# Designing a minibinder for an eL8-family domain

The target was the ribosomal protein eL8/eL30/eS12/Gadd45 domain-containing protein from a Gemmatimonadota bacterium.

Target sequence: MQATAQAPQQQQRKARRRVRDDPRGGLGTRPAKSVTMSAAQWVKVRGLLGLGLRARSVVVGVEQVKAAVGKRSVRLTLVADDAAENSRTKVLPLLAARHVLVIGGVTAGDLGAAVGRETTTVVAVVDEALARGIRGALAPMSP

Starting binder sequence: SSSASSASSSSSAATLLKIFLALLKDLIEFLKEAKKRNAKGASKKEAKSIRRRAKSFKRDLKHFLELYRAIMQ

Modelled complex:
Amino acid sequence: MQATAQAPQQQQRKARRRVRDDPRGGLGTRPAKSVTMSAAQWVKVRGLLGLGLRARSVVVGVEQVKAAVGKRSVRLTLVADDAAENSRTKVLPLLAARHVLVIGGVTAGDLGAAVGRETTTVVAVVDEALARGIRGALAPMSP
Amino acid sequence: SSSASSASSSSSAATLLKIFLALLKDLIEFLKEAKKRNAKGASKKEAKSIRRRAKSFKRDLKHFLELYRAIMQ
């Protein structure tokens, strides 16, 4: 119930829980930026993550990503839509506070498989050129 | 705006080189293993495994070329 806003707790926004699948990430407070991949975009990004893993240009998992954000090395992240809520709440507020791009549209299983695990909540890209390649794969149109 | 050499151009090239060298290392290890198995007499299972790994490498190279195109445009 998000009704616990500044009015009755009815409107107070644990509101984010009422629309837990909301791709916007919430009603009253927006992260600096977020995007959701289509299936076709994921295919491209999955391949780029595999290259990044080989080149040690990605970090995997909540603890490693939090550490990389603290070092200001993170250029963008992918966060699984279906990850456990407690895992998501450990990482998403930090990413929003640091204005780090959050890319959704992927399951924890698919994200994990892309980086050599069964599942994972989050992957961060720590190389600017790789991040630029991933952002290019998400572009909705070309000039 | 700077003249011919730029740090940003060098940074993109460094990333691509790093990825390329990682792929090349994997290819060399694959070829060493394939040569070793051929010297011992390759089985049908080994031939299938070699083809599967070659296909995977081809897919990775395709992704590399896509990344190159995306960065260097």

All structures and binding verdicts here were predicted by computation, and none was measured.

## Design 1: T15L

Binder Thr15, in helix 1, hydrogen-bonded to target Asp127 and rested against Asp127 and Ala129. For T15L, the predicted binding verdict was neutral, so the starting sequence remained the incumbent, the best design so far and the basis for the next swap.

Leucine lost the hydrogen bond but reached target Leu130, while binder Leu23 lost contact with target Leu51. These gains and losses may have cancelled.

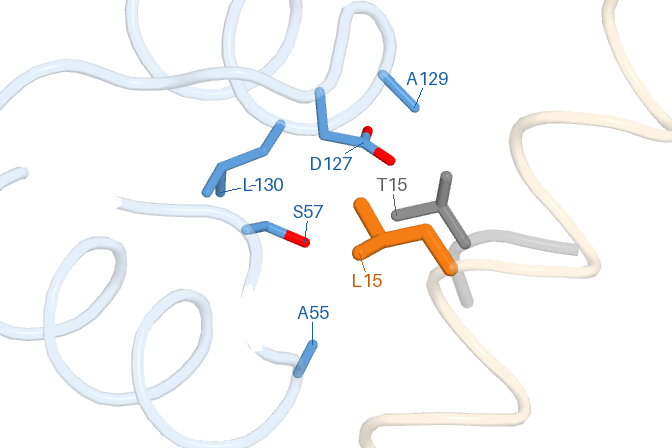
T15L, with the old side chain in gray, the new one in orange, and target residues including Asp127, Ala129 and Leu130 in blue. In every panel, a dashed line is a polar contact in that particular model; the text goes by what most predictions agree on, which may be fewer bonds.

## Design 2: K18H

Binder Lys18, in helix 1, lay against target Ala55 and hydrogen-bonded to Ser57. The prediction flagged K18H as probably looser than the incumbent.

No reliable complex emerged. The shorter, stiffer histidine may have been unable to match lysine's reach.

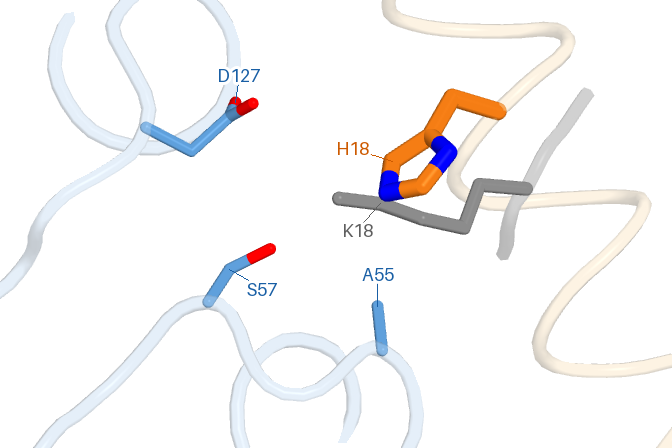
K18H beside target Ala55, Ser57 and Asp127.

## Design 3: I19Q

Binder Ile19, in helix 1, touched target Leu51 and Ala55. As modelled, the I19Q variant may well have bound less tightly than the incumbent.

Its placement on the target was uncertain. A polar amide was probably a poor substitute for isoleucine against these nonpolar side chains.

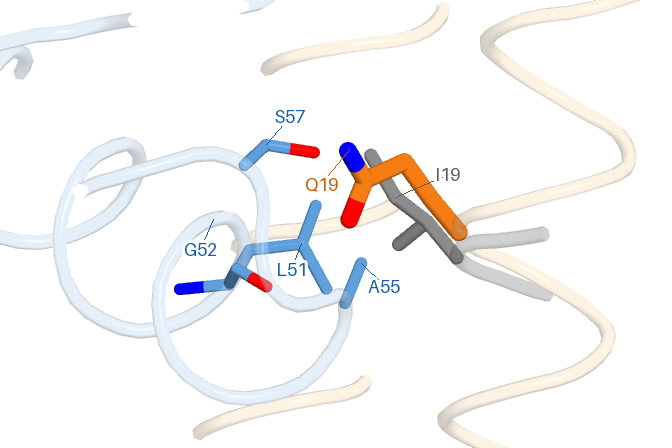
I19Q near target Leu51, Gly52, Ala55 and Ser57.

## Design 4: A70Q/I71Y

In binder helix 2, Ala70 had no consistent partner, while Ile71 touched target Ala129. For A70Q/I71Y, the computed verdict was unfavorable.

The new contacts could not be assigned. Two larger side chains might have crowded this end of the helix, but their effects could not be separated.

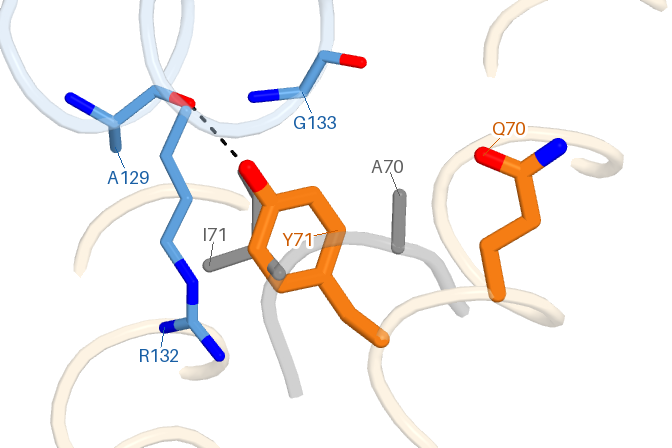
A70Q/I71Y near target Ala129, Arg132 and Gly133.

## Design 5: K18Y/I71M

Binder Lys18 contacted target Ala55 and Ser57, and binder Ile71 met target Ala129. K18Y/I71M was flagged in the prediction as probably far looser than the incumbent.

The model gave no dependable arrangement to explain this. Losing either the flexible lysine or the branched isoleucine could have contributed.

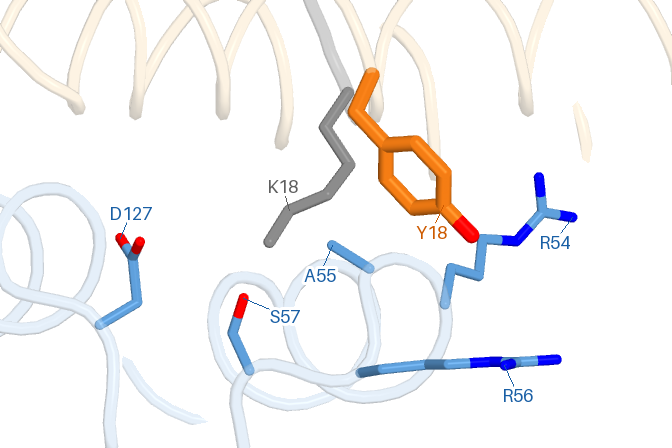
K18Y near target Ala55, Ser57 and Asp127.

## Design 6: D60N/I71K

In helix 2, binder Asp60 formed a salt bridge with target Arg54, and binder Ile71 touched target Ala129. Taken together, the D60N/I71K swaps were predicted to bind the target much less tightly than the incumbent.

The bound geometry was unresolved. Asparagine removed a charge that complemented the arginine, and lysine put a charge at a nonpolar contact; either could have been costly.

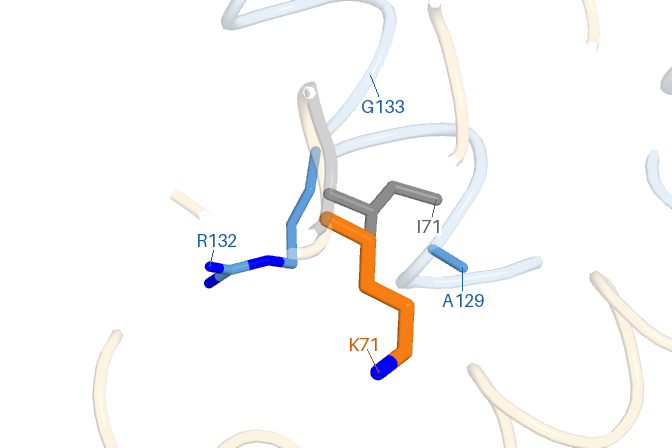
I71K near target Ala129, Arg132 and Gly133.

## Design 7: F64H

Binder Phe64, in helix 2, only grazed target Leu51. For F64H, the predicted verdict was unfavorable.

Histidine could not be placed with confidence. Despite its slight contact, phenylalanine may have supported a hydrophobic surface, or the binder's own fold, better than a polar ring could.

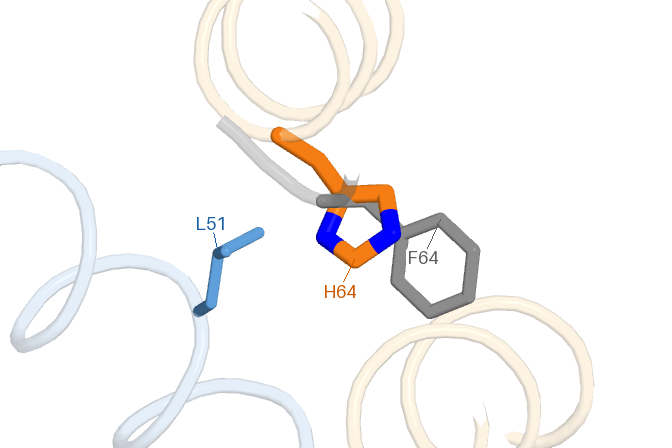
F64H beside target Leu51.

## Design 8: L67V/A70Y

Binder Leu67, in helix 2, nestled against target Leu48, Leu51 and Leu130, whereas binder Ala70 made no lasting contact. The calculation flagged L67V/A70Y as probably looser than the incumbent.

No trustworthy structure resulted. Valine, shorter and less suited to helices, may have filled the leucine patch poorly, although neither swap was tested alone.

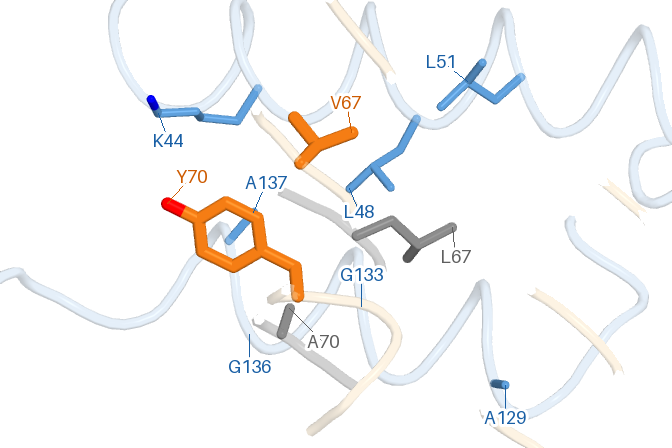
L67V/A70Y near target Leu48, Leu51, Gly133 and Gly136.

## Design 9: L23Y/D26Y

In helix 1, binder Leu23 touched target Leu51 and Arg54, and binder Asp26 formed a salt bridge with that arginine. As a pair, L23Y/D26Y gave a variant expected to bind far less tightly than the incumbent.

The tyrosines' positions were uncertain. The lost negative charge, the added bulk, or both might have disrupted the fit around target Arg54.

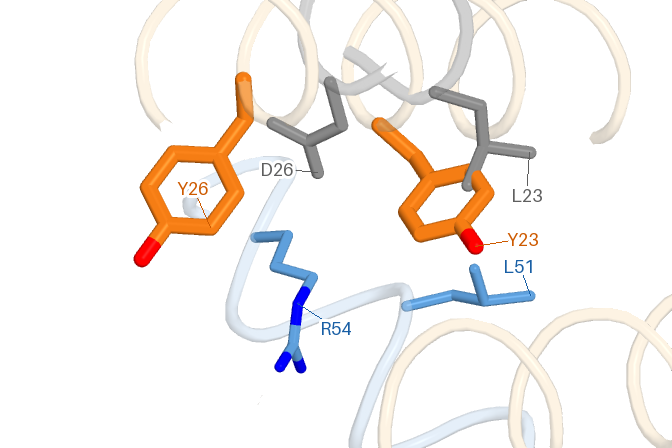
L23Y/D26Y beside target Leu51 and Arg54.

## Design 10: L67P

Binder Leu67 contacted target Leu48, Leu51 and Leu130. For L67P, the computed verdict was strongly unfavorable, and the starting sequence was still the incumbent.

The model settled on no reliable complex. Proline lacks the backbone amide hydrogen that a helix needs, so it probably distorted helix 2 as well as removing leucine's contacts.

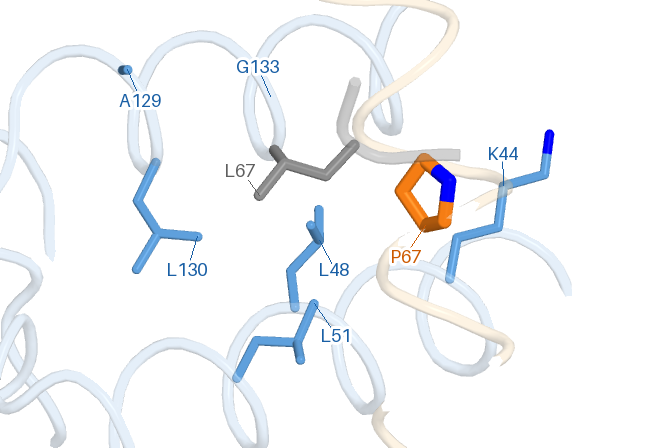
L67P near target Leu48, Leu51 and Leu130.

## Design 11: T15S

Binder Thr15 touched target Ala129 and Asp127, hydrogen-bonding to the latter. The prediction flagged T15S as probably far tighter, and it became the incumbent.

Serine kept only the Ala129 contact. Elsewhere, binder Leu16 met target Ala129, binder Ser56 hydrogen-bonded to target Arg54, and binder Asp60 reached target Leu51. Binder Lys18 and Leu67 drew away from target Ala55 and Leu48, respectively. Removing a methyl group may have let both helices settle differently, outweighing the lost hydrogen bond.

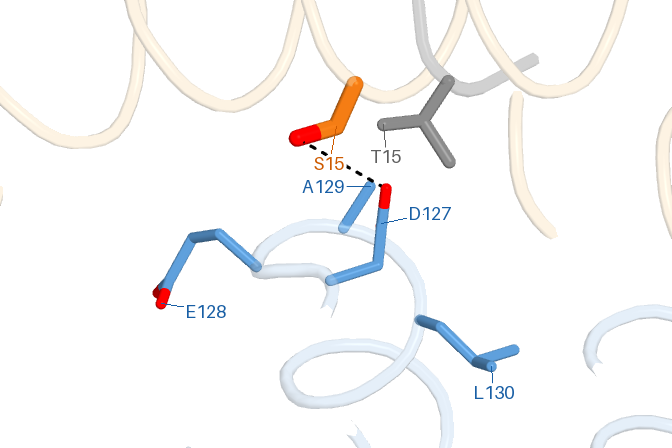
T15S near target Asp127, Glu128, Ala129 and Leu130.

## Design 12: S8E/H63N

Binder Ser8, in helix 1, brushed target Arg132, and binder His63, in helix 2, lay over target Gly47. As computed, the S8E/H63N variant may well have bound less tightly than the incumbent.

Glu8 formed no salt bridge, and Asn63 only skimmed target Gly47 and Leu51. Binder Asp60 lost target Leu51, while binder Leu67 traded target Ala129 for Leu48. Loss of the histidine ring was a plausible but unisolated cause.

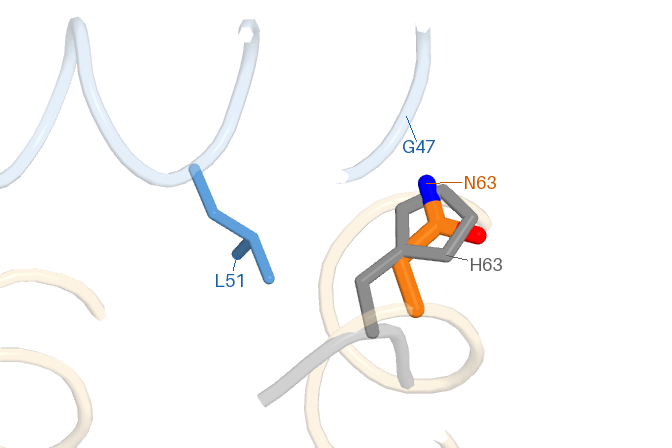
H63N beside target Gly47 and Leu51.

## Design 13: S8V/L16F

Binder Ser8 lightly touched target Arg132, and binder Leu16, also in helix 1, leaned on target Ala129. For S8V/L16F, the predicted verdict was unfavorable.

Val8 found no stable partner, and Phe16 kept only marginal contact with Ala129. The rigid ring may have fitted less well than leucine, though this pair could not establish that.

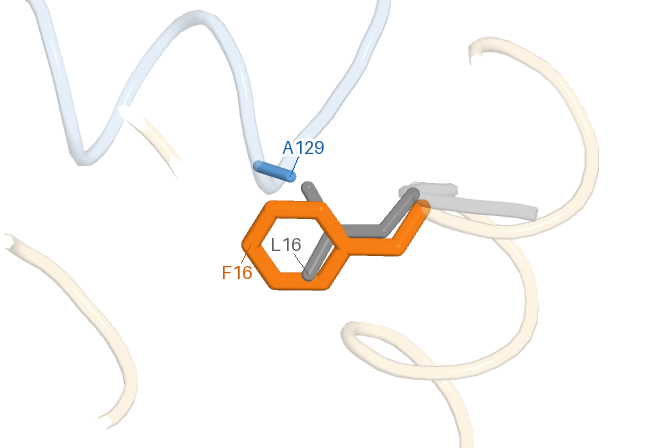
L16F beside target Ala129.

## Design 14: K18Y/H63L

Binder Lys18 now only grazed target Asp127, while binder His63 covered target Gly47. The calculation flagged K18Y/H63L as probably far looser than the incumbent.

Tyr18 met target Ala55, Leu63 stayed against target Gly47, and binder Leu67 lost target Ala129. These modest changes did not explain so large a drop.

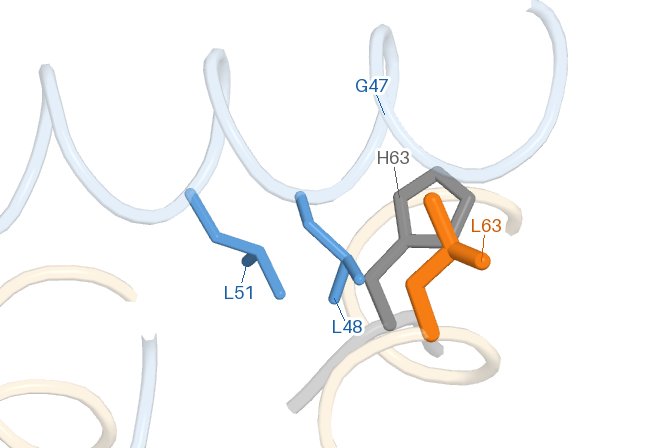
H63L near target Gly47, Leu48 and Leu51.

## Design 15: A4L/A70Y

Neither binder Ala4, in a loop, nor Ala70, in helix 2, consistently touched the target. By prediction, the A4L/A70Y variant may well have bound more tightly, and both swaps joined T15S in the incumbent.

Leu4 still had no steady partner, but Tyr70 lay against target Gly133 and Gly136. Glycines leave a helix surface open to a flat ring, making tyrosine the likelier contributor, although no variant isolated it.

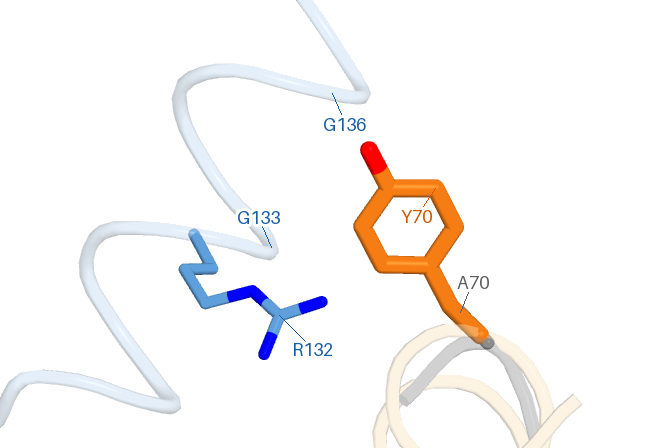
A70Y near target Arg132, Gly133 and Gly136.

## Design 16: Y68I

Binder Tyr68, in helix 2, had no persistent target contact. For Y68I, the computed verdict was unfavorable.

Isoleucine had none either. Binder Leu67 gained target Leu51 and Gly133, and binder Tyr70 gained target Lys44, but binder Leu23 and Asp60 lost their packing against target Arg54 and Leu51, respectively. The swap may have acted indirectly by shifting the helices.

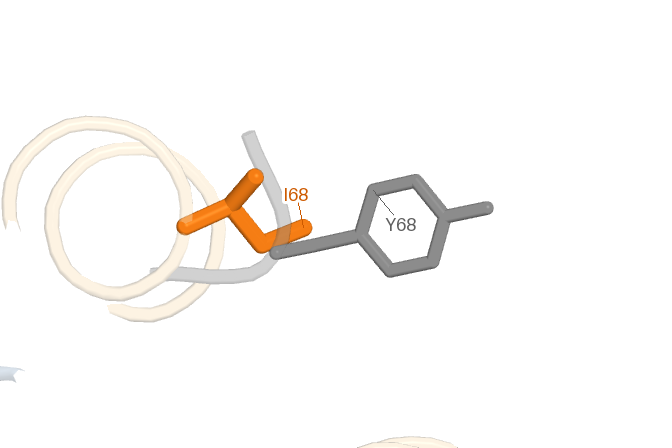
Y68I, with no target residue close enough to be drawn.

## Design 17: L16F

Binder Leu16 rested against target Ala129. The prediction flagged L16F, now tested alone, as probably far looser than the incumbent.

Phenylalanine again scarcely reached Ala129. Binder Ser15 gained hydrogen bonds to target Asp127 and the Ala129 backbone, and binder Ser12 pressed against target Arg132, without compensating. Leucine's shape appeared to matter more than these additions.

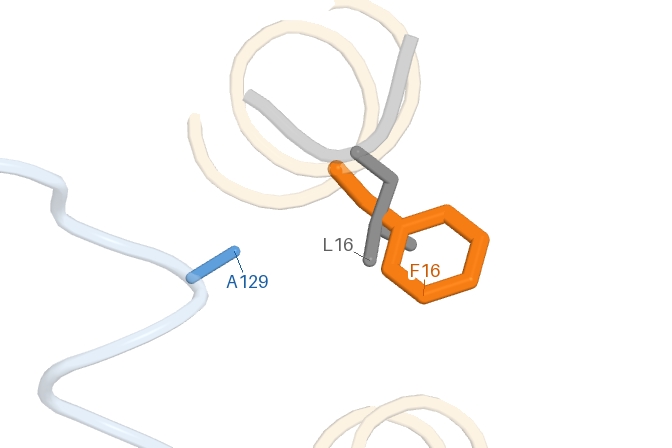
L16F next to target Ala129.

## Design 18: R69D

Binder Arg69, in helix 2, had no regular partner on the target. Taken alone, R69D may well have left modelled binding as tight as the incumbent's, and it was not kept.

Aspartate also stayed out of the interface, while binder His63 gained a hydrogen bond to the backbone of target Gly47. The charge reversal was probably tolerated because it lay outside the binding face.

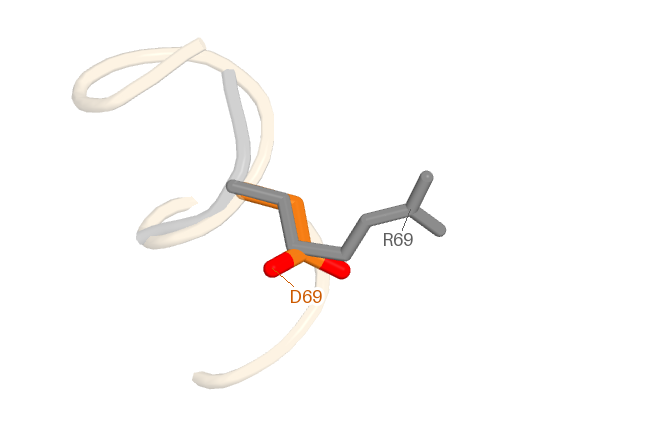
R69D, with no target residue near enough to appear.

## Design 19: S12A/L67F

Binder Ser12, in helix 1, hydrogen-bonded to target Arg132, and binder Leu67 touched target Ala129 and Leu130. For S12A/L67F, the predicted verdict was unfavorable.

Ala12 lost the hydrogen bond, while Phe67 added target Leu48, Leu51 and Gly133. Binder Ser15 gained a hydrogen bond to target Asp127, but it and Leu16 lost target Ala129, and binder Asp60 lost target Leu51. The missing hydroxyl or displacement by the larger ring could have been responsible.

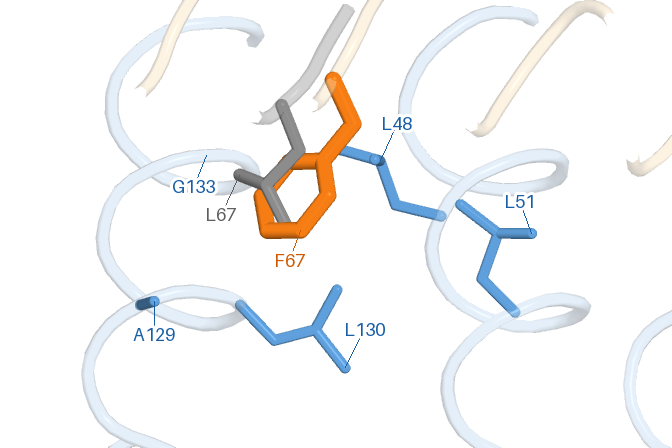
L67F among target Leu48, Leu51, Ala129, Leu130 and Gly133.

## What the predictions favored

The best overall was design 15, carrying A4L/T15S/A70Y. It was predicted to bind far more tightly than the start, with a confidently modelled interface.

Final binder sequence: SSSLSSASSSSSAASLLKIFLALLKDLIEFLKEAKKRNAKGASKKEAKSIRRRAKSFKRDLKHFLELYRYIMQ

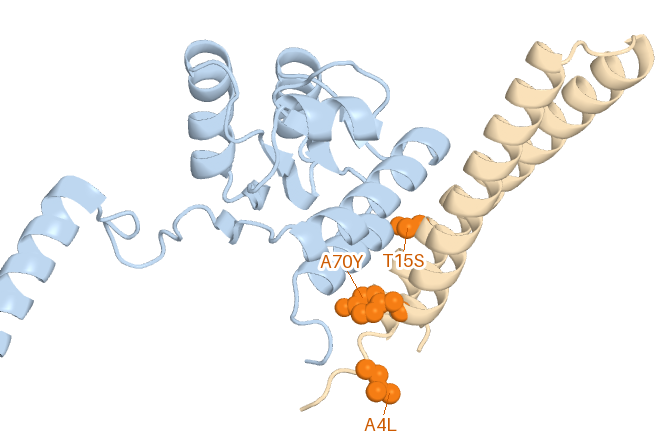
The final complex, with the target in pale blue, the binder in pale orange and the A4L/T15S/A70Y side chains as orange spheres.

The predictions favored a nonpolar binder face, with Ile19, Ala22, Leu23 and Phe64 covering the patch formed by target Leu51 and Ala55. Beside it, target Arg54 was held by the binder's acidic Asp26 and Asp60, supported by Ser56 and Phe57. Around target Ala129 and Leu130, the preferred binder residues were a small serine at 15 and aliphatic Leu16, Leu67 and Ile71. Binder Ser12 offered a hydroxyl to target Arg132, and the rings of binder His63 and Tyr70 covered target glycines.

The predictions disfavored histidine at binder position 18, polar replacements at 19 and 64, phenylalanine at 16 and proline at 67. Paired swaps that removed either acidic partner of target Arg54, or replaced binder His63, Leu67 or Ile71, also fared poorly. Even binder Tyr68, outside the interface, was better retained, and extra contacts or hydrogen bonds did not by themselves ensure tighter predicted binding.